The target is a blue (type 1) copper domain-containing protein from Chloroflexota, or possibly one domain of it. The binding site consisted mostly of loops, with some strand and a short helix, and mixed nonpolar side chains with charged groups and accessible backbone.

Target sequence: MLSGVPWLTGCGGAAEPIVEMGDGVQFDPLTLTVKVGATVTWQNTSTGMVHTATGDPAAVVDPANVRLPAGAAPWDSGPIRGGGSWSYRFDLPGEYRYCCVPHELAGMVATIVVEP

The binder was a 125-residue nanobody, numbered here sequentially along its chain rather than by an antibody convention.

Starting sequence: QVQLVESGGGSVQAGGSLRLSCAASGRSISDYAVAWFRQAPGKERENVAVINPSGSLTYYAESVKGRFTISRDNAKNTVYLQMNSLKPEDTAVYYCAAFESVDRSRRTPLIPIYWGQGTQVTVSS

Predicted starting complex, target first:
């Protein structure tokens, strides 16, 4: 039962993988590294901006802003309103480049690195 | 530091047109992506259009596609929003915002956003 309790000690306090999206129109952190099978949560901490977390080359203006590992399915949170969140589980290792569709051209692009 | 001033707002009847201007000073607007946002009372701020620094790529919110056109004239240090076929739901304060490009380095600091003061657009039925 160690997987259910690691967590009452220092190792049980491990930070959840969170990407914040704020009024700065930037993903924070710009690069997040997780292990395969991790669930990442995007939190919109802005006071009223709508953001997306979009890993779908067909959904973006410049496809170079999105890159998925071979075999990975595209994903798209859709609109995340201020105070909202969205989560996605990464089951395939590799480097995922993604963006926020409304703010793509303002440079709102980031990376998830999924380690085996 | 870039400063932005919006102009061209006003009142029109539904079906009318307005052209908003976002005049920049202090820095060249050509170094920035520029967006138009709008906010009606009690509603979230909405990004309605974005243009990249060169002007080669644009984005429009679905609610304004086909009716609004963003453009830039870097020689006049100005970005425009042409709004055609206006509807009462387009009533809002419109703001321009300038964003410094993030793709110049792998590690980008938090990018300042420079906002104008806003211009009121009112569309009556």
């Amino acid at each position: 039962m160690l997987s259910g309790v690691p967590w009452l000690t220092g190792c049980g306090g491990a930070a959840e993988p969170i990407v914040e999206m704020g009024d700065g129109v930037q993903f924070d952190p710009l690069t997040l590294t997780v292990k395969v099978g991790a669930t990442v949560t995007w939190q919109n901490t802005s006071t009223g901006m709508v953001h997306t977390a979009t890993g779908d080359p067909a959904a973006v203006v410049d496809p170079a802003n999105v890159r998925l590992p071979a075999g990975a399915a595209p994903w798209d949170s859709g609109p995340i309103r201020g105070g909202g969140s969205w989560s996605y589980r990464f089951d395939l290792p590799g480097e995922y480049r993604y963006c926020c569709v409304p703010h793509e051209l303002a440079g709102m692009v980031a990376t998830i690195v999924v380690e085996p | 530091q870039v400063q932005l001033v919006e102009s061209g707002g006003g009142s029109v009847q539904a079906g009318g047109s307005l052209r908003l201007s976002c005049a920049a000073s202090g820095r060249s607007i050509s170094d920035y992506a520029v967006a138009w946002f709008r906010q009606a009372p009690g509603k979230e701020r909405e990004n309605v259009a974005v243009i990249n620094p060169s002007g080669s790529l644009t984005y429009y919110a679905e609610s304004v596609k086909g009716r609004f056109t963003i453009s830039r004239d870097n020689a006049k240090n100005t970005v425009y929003l042409q709004m055609n076929s206006l509807k009462p739901e387009d009533t809002a304060v419109y703001y321009c915002a300038a964003f410094e490009s993030v793709d110049r380095s792998r590690r980008t600091p938090l990018i300042p956003i420079y906002w104008g003061q806003g211009t009121q657009v009112t569309v009556s039925s």

All structures and effects were computed, and none was measured in the laboratory.

In the starting model, the binder's CDR2 residues V50, L57 and Y59 lay against target V61, V101, P102 and L105, while CDR3 met target G24 to Q26 and A106. Framework residues covered target M49 and H103 and formed salt bridges with target D23 and R81. Each mutant was made from the best design so far, the incumbent, and compared with it.

The first mutant, V50T/L57F/I111F, was a far poorer predicted binder and gave no reliable model of the complex. Binder V50 and L57 had both rested on target L105, and I111 in CDR3 had grazed target G24 and Q26. Adding a hydroxyl and aromatic bulk around the same leucine may have spoiled the fit, although no substitution could be blamed individually.

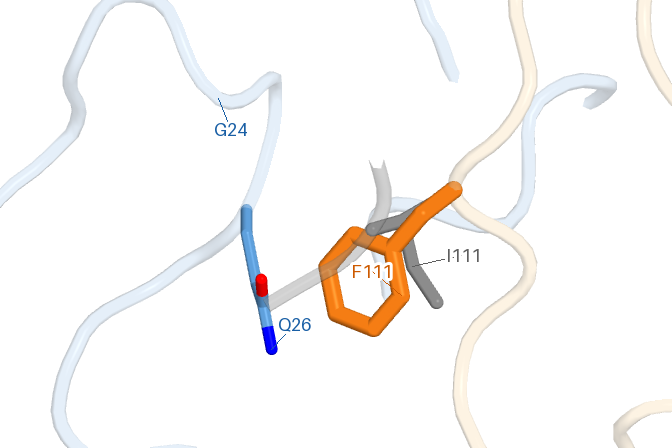
I111F near target G24 and Q26, with the old side chain in gray, the new one in orange and target residues in blue. Each close-up shows one of several predicted models, with close polar atoms joined by dashes; only those that persist from model to model count as bonds in the text.

With P109R in CDR3, predicted binding was improved, and this mutant became the incumbent. The proline had only brushed target Q26, and the arginine brushed Q26 and L30. Elsewhere, binder V50 gained packing on target A106, and framework contacts shifted around target G48 and R81. Such light local contact explained little, but removing the proline ring may have let the loop settle differently.

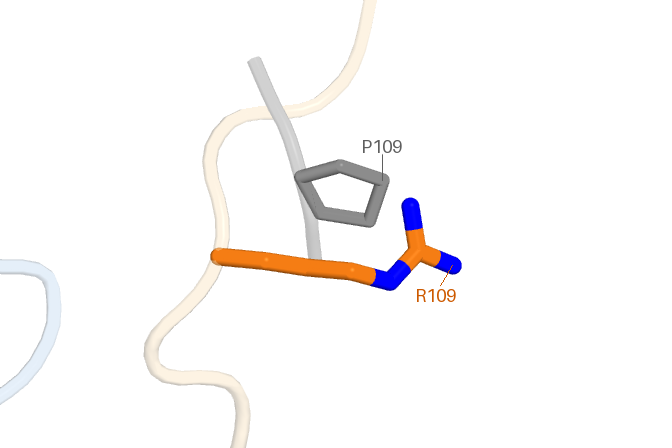
P109R, with no target residue near enough to be drawn.

F99W/L110T/I111T was predicted to weaken binding greatly, and no dependable pose emerged. Within CDR3, F99 had packed against target V25 and A106, L110 had lain on target Q26 and D28, and I111 had made a backbone hydrogen bond to Q26. Tryptophan may have crowded the small nonpolar patch, or the threonines may have altered the loop.

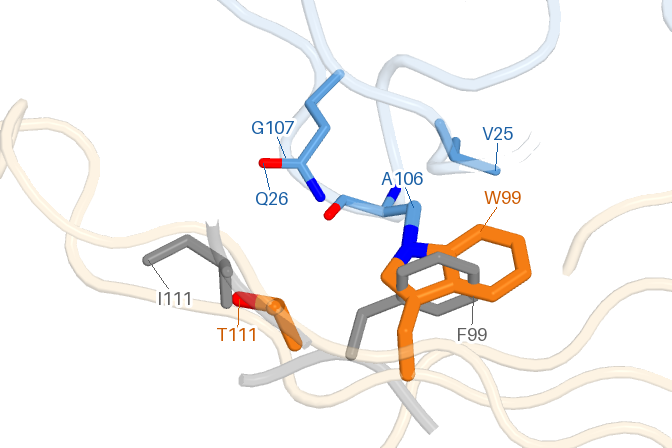
F99W and I111T beside target V25, Q26, A106 and G107.

S28T/R104G/I111T was computed to be favorable and was carried forward. Position 28 in CDR1 made no steady target contact before or after, G104 gave up the arginine's packing on target V109, and T111 kept the backbone bond to target Q26. The gains appeared elsewhere: binder F37 packed on target H103, Y59 reached target L105, and E44 formed a salt bridge with target R81. This suggested a reseating of the binder, for which the three substitutions shared the credit.

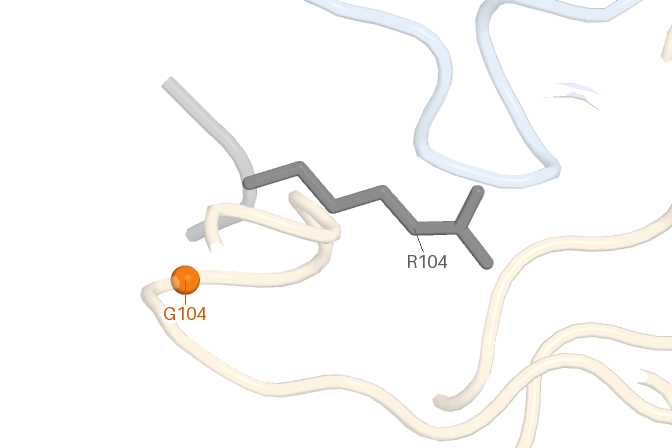
R104G, with the old binder superposed on the new pose and no target residue within drawing range.

L110N was expected to hurt badly, leaving no convincing placement of the binder. The leucine had packed on target Q26 and L30. Asparagine is similar in size but polar, so lost nonpolar contact or a changed loop shape could have been responsible in this background.

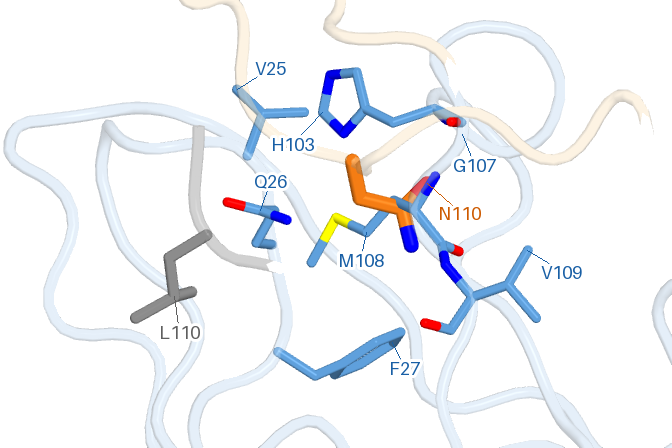
L110N overlaid on the incumbent's pose, near target V25 to F27, H103 and G107 to V109.

R109L also reduced predicted binding sharply, and the complex could not be modelled with confidence. In the incumbent, R109 made a backbone hydrogen bond to target Q26. Leucine could in principle make the same bond, so that contact did not explain the result.

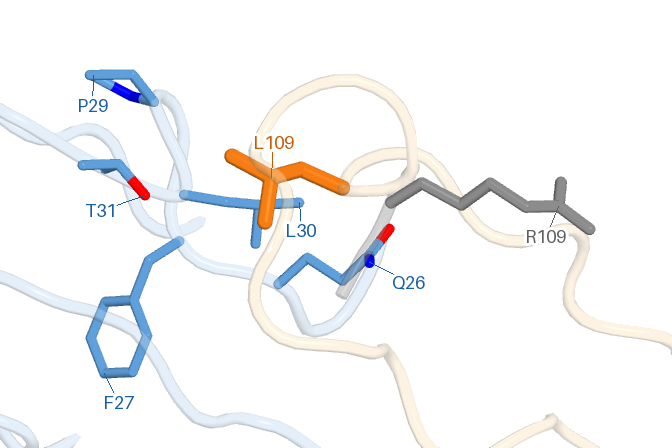
R109L overlaid on the incumbent's pose, near target Q26, F27 and P29 to T31.

L57Y/S105E/R106L was computed to be strongly unfavorable, again without a trustworthy pose. Binder L57 had fitted against target V61, D62 and L105, and S105 had skimmed target G107. Binder R106 had packed on target V109 while lying near the like charge of target R97. Any relief from removing that repulsion may have been outweighed by the bulky tyrosine or the new glutamate.

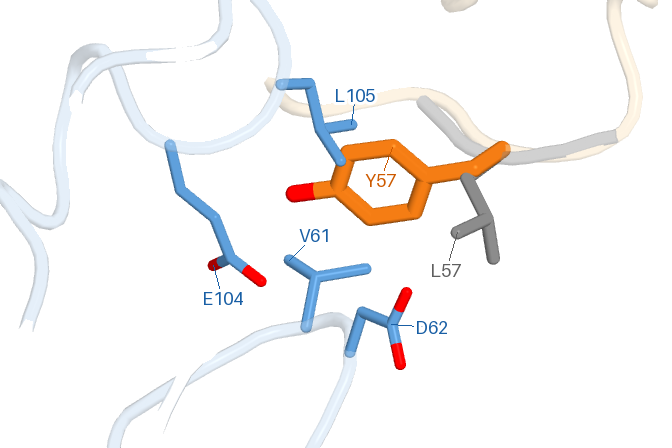
L57Y overlaid on the incumbent's pose, among target V61, D62, E104 and L105.

Predicted binding fell steeply with L57K/R106G/P112E. The lysine touched the same target residues as the leucine, but G106 lost target V109, and position 112 stayed clear of the target. Binder F37, V50 and Y59 lost packing on target H103, A106 and L105, respectively. Keeping the same neighbors at position 57 thus did not ensure that the surrounding interface held.

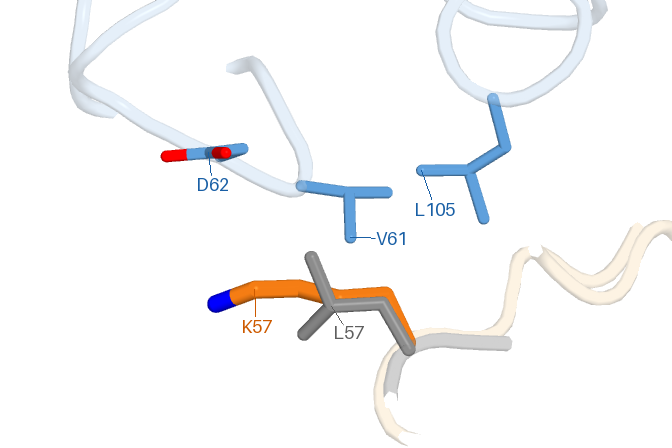
L57K beside target V61, D62 and L105.

R106G/L110P/I113V was a much poorer predicted binder. Glycine again abandoned target V109, P110 lay on target Q26 and D28 instead of Q26 and L30, and the shorter V113 kept target G24 but lost V25. Binder R107 gained packing on target L30 but lost its hydrogen bond to the target G24 backbone, and L57 slipped off target V61 and D62. Changes within CDR3 appeared to have loosened CDR2 as well.

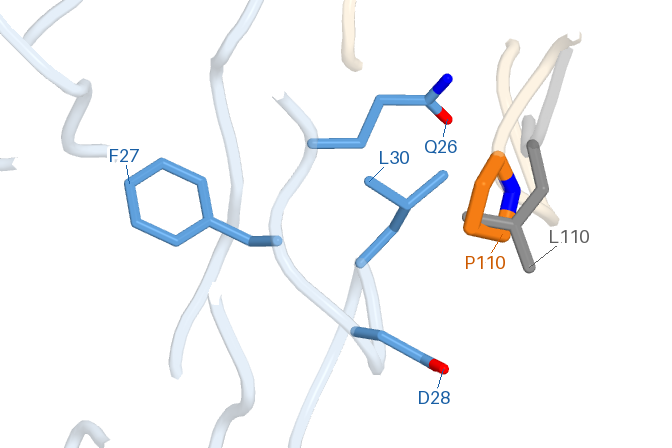
L110P beside target Q26, F27, D28 and L30.

V50I/S105R/T111R left predicted binding essentially unchanged, and the incumbent was retained. R111 kept the backbone bond to target Q26 and added hydrogen bonds to Q26 and the backbone of target V25 and A106. However, I50 traded target A106 for H103, R105 made no steady contact, and binder R106 and R107 lost their hold on target V109 and G24, respectively. The new hydrogen bonds may simply have offset these losses.

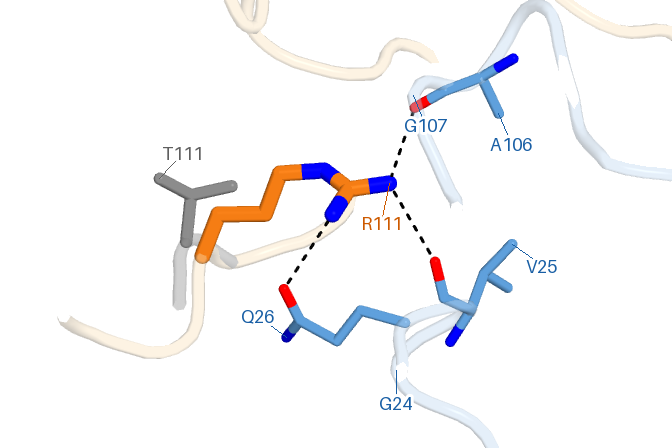
T111R among target G24, V25, Q26, A106 and G107.

L57G was predicted to weaken binding severely, and no credible pose remained. Glycine removed the side chain that had bridged target V61, D62 and L105 and made the CDR2 backbone more flexible. As a single substitution, it gave direct evidence that this position mattered to the modelled interface.

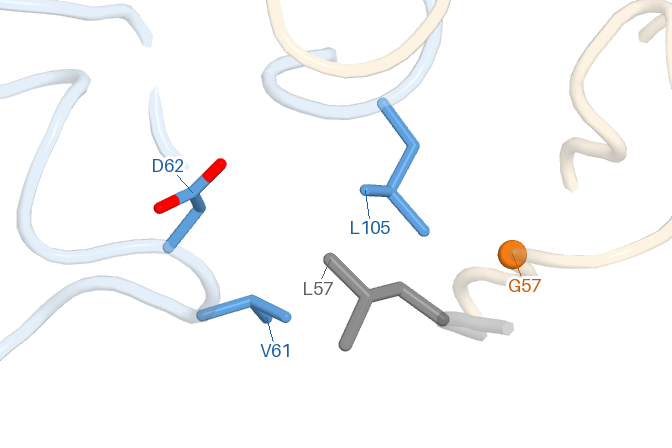
L57G beside target V61, D62 and L105.

S101L/L110S/P112D was a better predicted binder and took over as incumbent. In CDR3, L101 lightly touched target A106 and G107, which the serine had not reached. S110 gave up the packing on target Q26 and L30, and position 112 still made no steady contact. Binder R109 gained a salt bridge with target D28, and R106 no longer sat near target R97, although Y59 lost target L105 and R107 lost a hydrogen bond to target Q26. The leucine at 110 was therefore dispensable in this combination, perhaps because the loop had found other support.

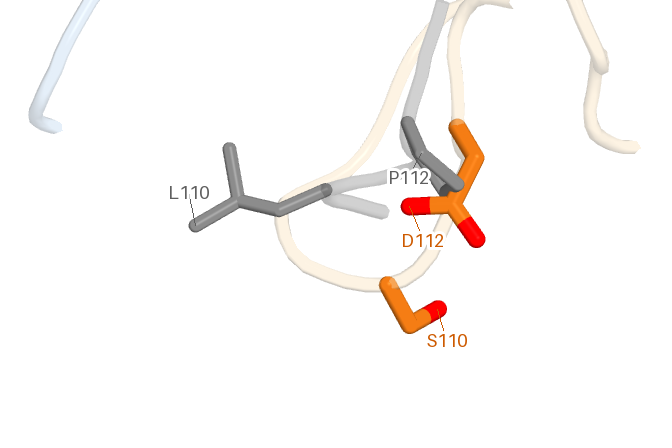
L110S and P112D, with the old binder superposed on the new pose and no target residue close enough to show.

L57V/F99I/S105Y was expected to hurt considerably and yielded no reliable complex. Valine shortened the side chain facing target V61, D62 and L105, isoleucine replaced the ring on target V25 and A106, and tyrosine added bulk near target G107. Staying hydrophobic at 57 and 99 may not have compensated for the altered shapes, though the tyrosine could also have interfered.

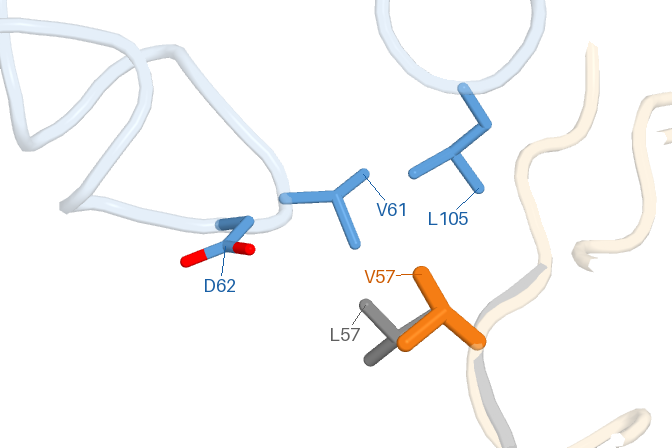
L57V overlaid on the incumbent's pose, beside target V61, D62 and L105.

With R107P, predicted binding was greatly reduced. The arginine had hydrogen-bonded to the target G24 backbone, packed on target G107 and paired with it backbone to backbone. Proline, which has neither a backbone NH nor a long polar side chain, merely grazed target Q26, L30 and V109. The salt bridge from binder R109 to target D28 and the packing of V50 on target A106 also vanished, suggesting that R107 anchored the loop.

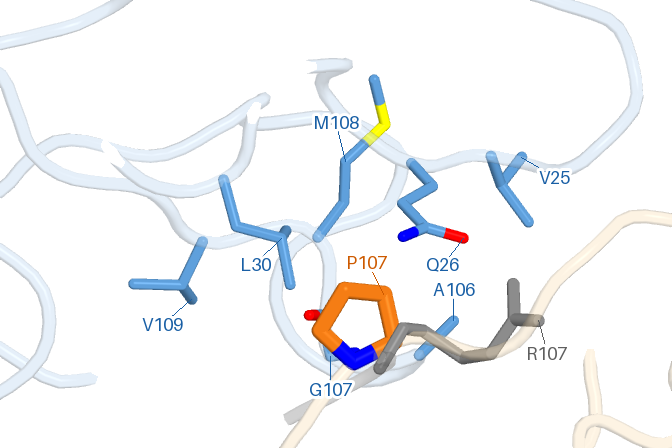
R107P among target V25, Q26, L30 and A106 to V109.

The reversion L101S was computed to be highly unfavorable. Serine lost the light contact with target A106 and G107, while binder R107 let go of target G107 and V50 lost target A106. The leucine thus mattered more than its small footprint implied, probably by supporting neighboring contacts.

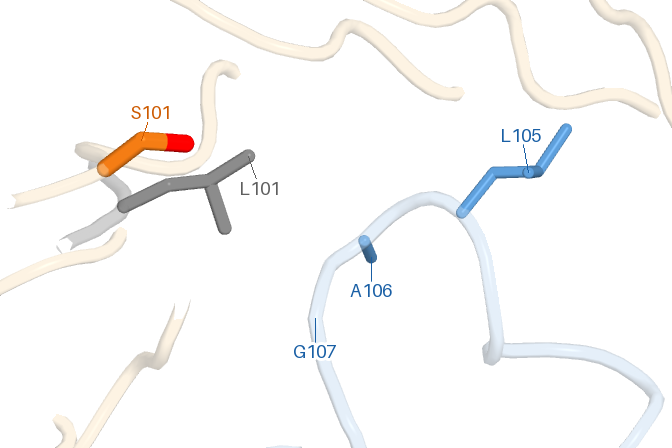
L101S near target L105, A106 and G107.

L57F/S105T/R106N lowered predicted binding markedly, with no well-defined pose. Binder S105 and R106 had only skimmed target G107, whereas L57 had packed on target V61, D62 and L105. The phenylalanine was therefore the likeliest cause, although its effect was not isolated.

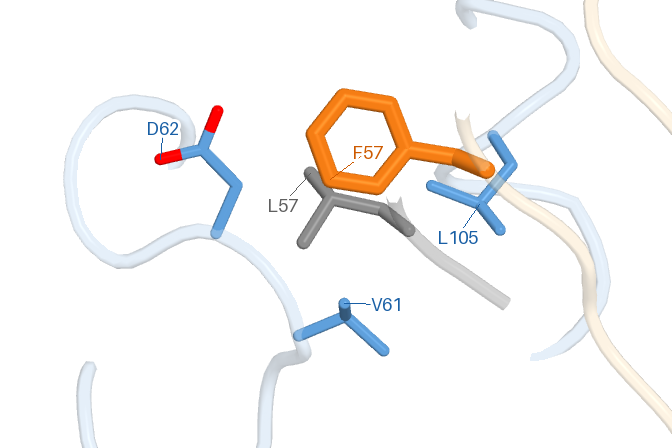
L57F beside target V61, D62 and L105.

The best design overall was the twelfth mutant, which carried S28T/S101L/R104G/P109R/L110S/I111T/P112D relative to the start. It was a far better predicted binder than the starting nanobody, and its interface was modelled with confidence.

Final sequence: QVQLVESGGGSVQAGGSLRLSCAASGRTISDYAVAWFRQAPGKERENVAVINPSGSLTYYAESVKGRFTISRDNAKNTVYLQMNSLKPEDTAVYYCAAFELVDGSRRTRSTDIYWGQGTQVTVSS

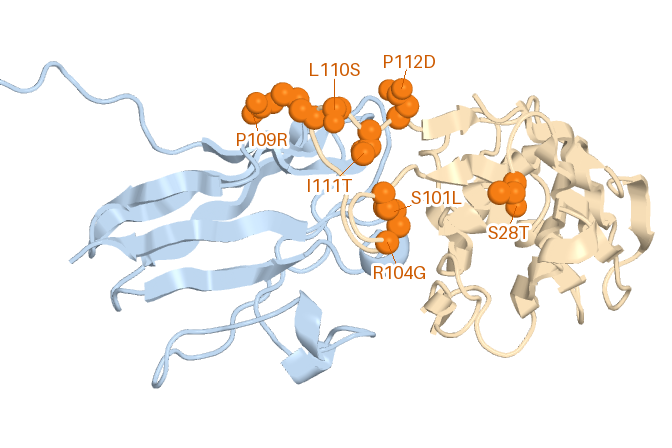
The final complex, with the target in pale blue, the binder in pale orange and side chains that differ from the start as orange spheres.

For this target, the predictions favored nonpolar packing around its short helix: binder L57 on target V61, D62 and L105, V50 on L105 and A106, and F99 on V25 and A106. Every mutant that replaced L57 or F99 fared far worse, although only L57G was tested alone. Binder Y59 and I113 extended this surface, while framework F37, N47 and W115 covered target H103 and M49, and E44 paired with target R81.

In the binder's CDR3, the predictions favored leucine at 101, arginine at 107 to engage the backbone of target G24 and G107, and arginine at 109 opposite target D28. They argued against serine at 101, proline at 107, leucine at 109 and removal of the side chain at 57. Position 111 accepted varied side chains that kept its backbone bond to target Q26, whereas a polar residue at 110 was favored only as serine, together with L101 and D112.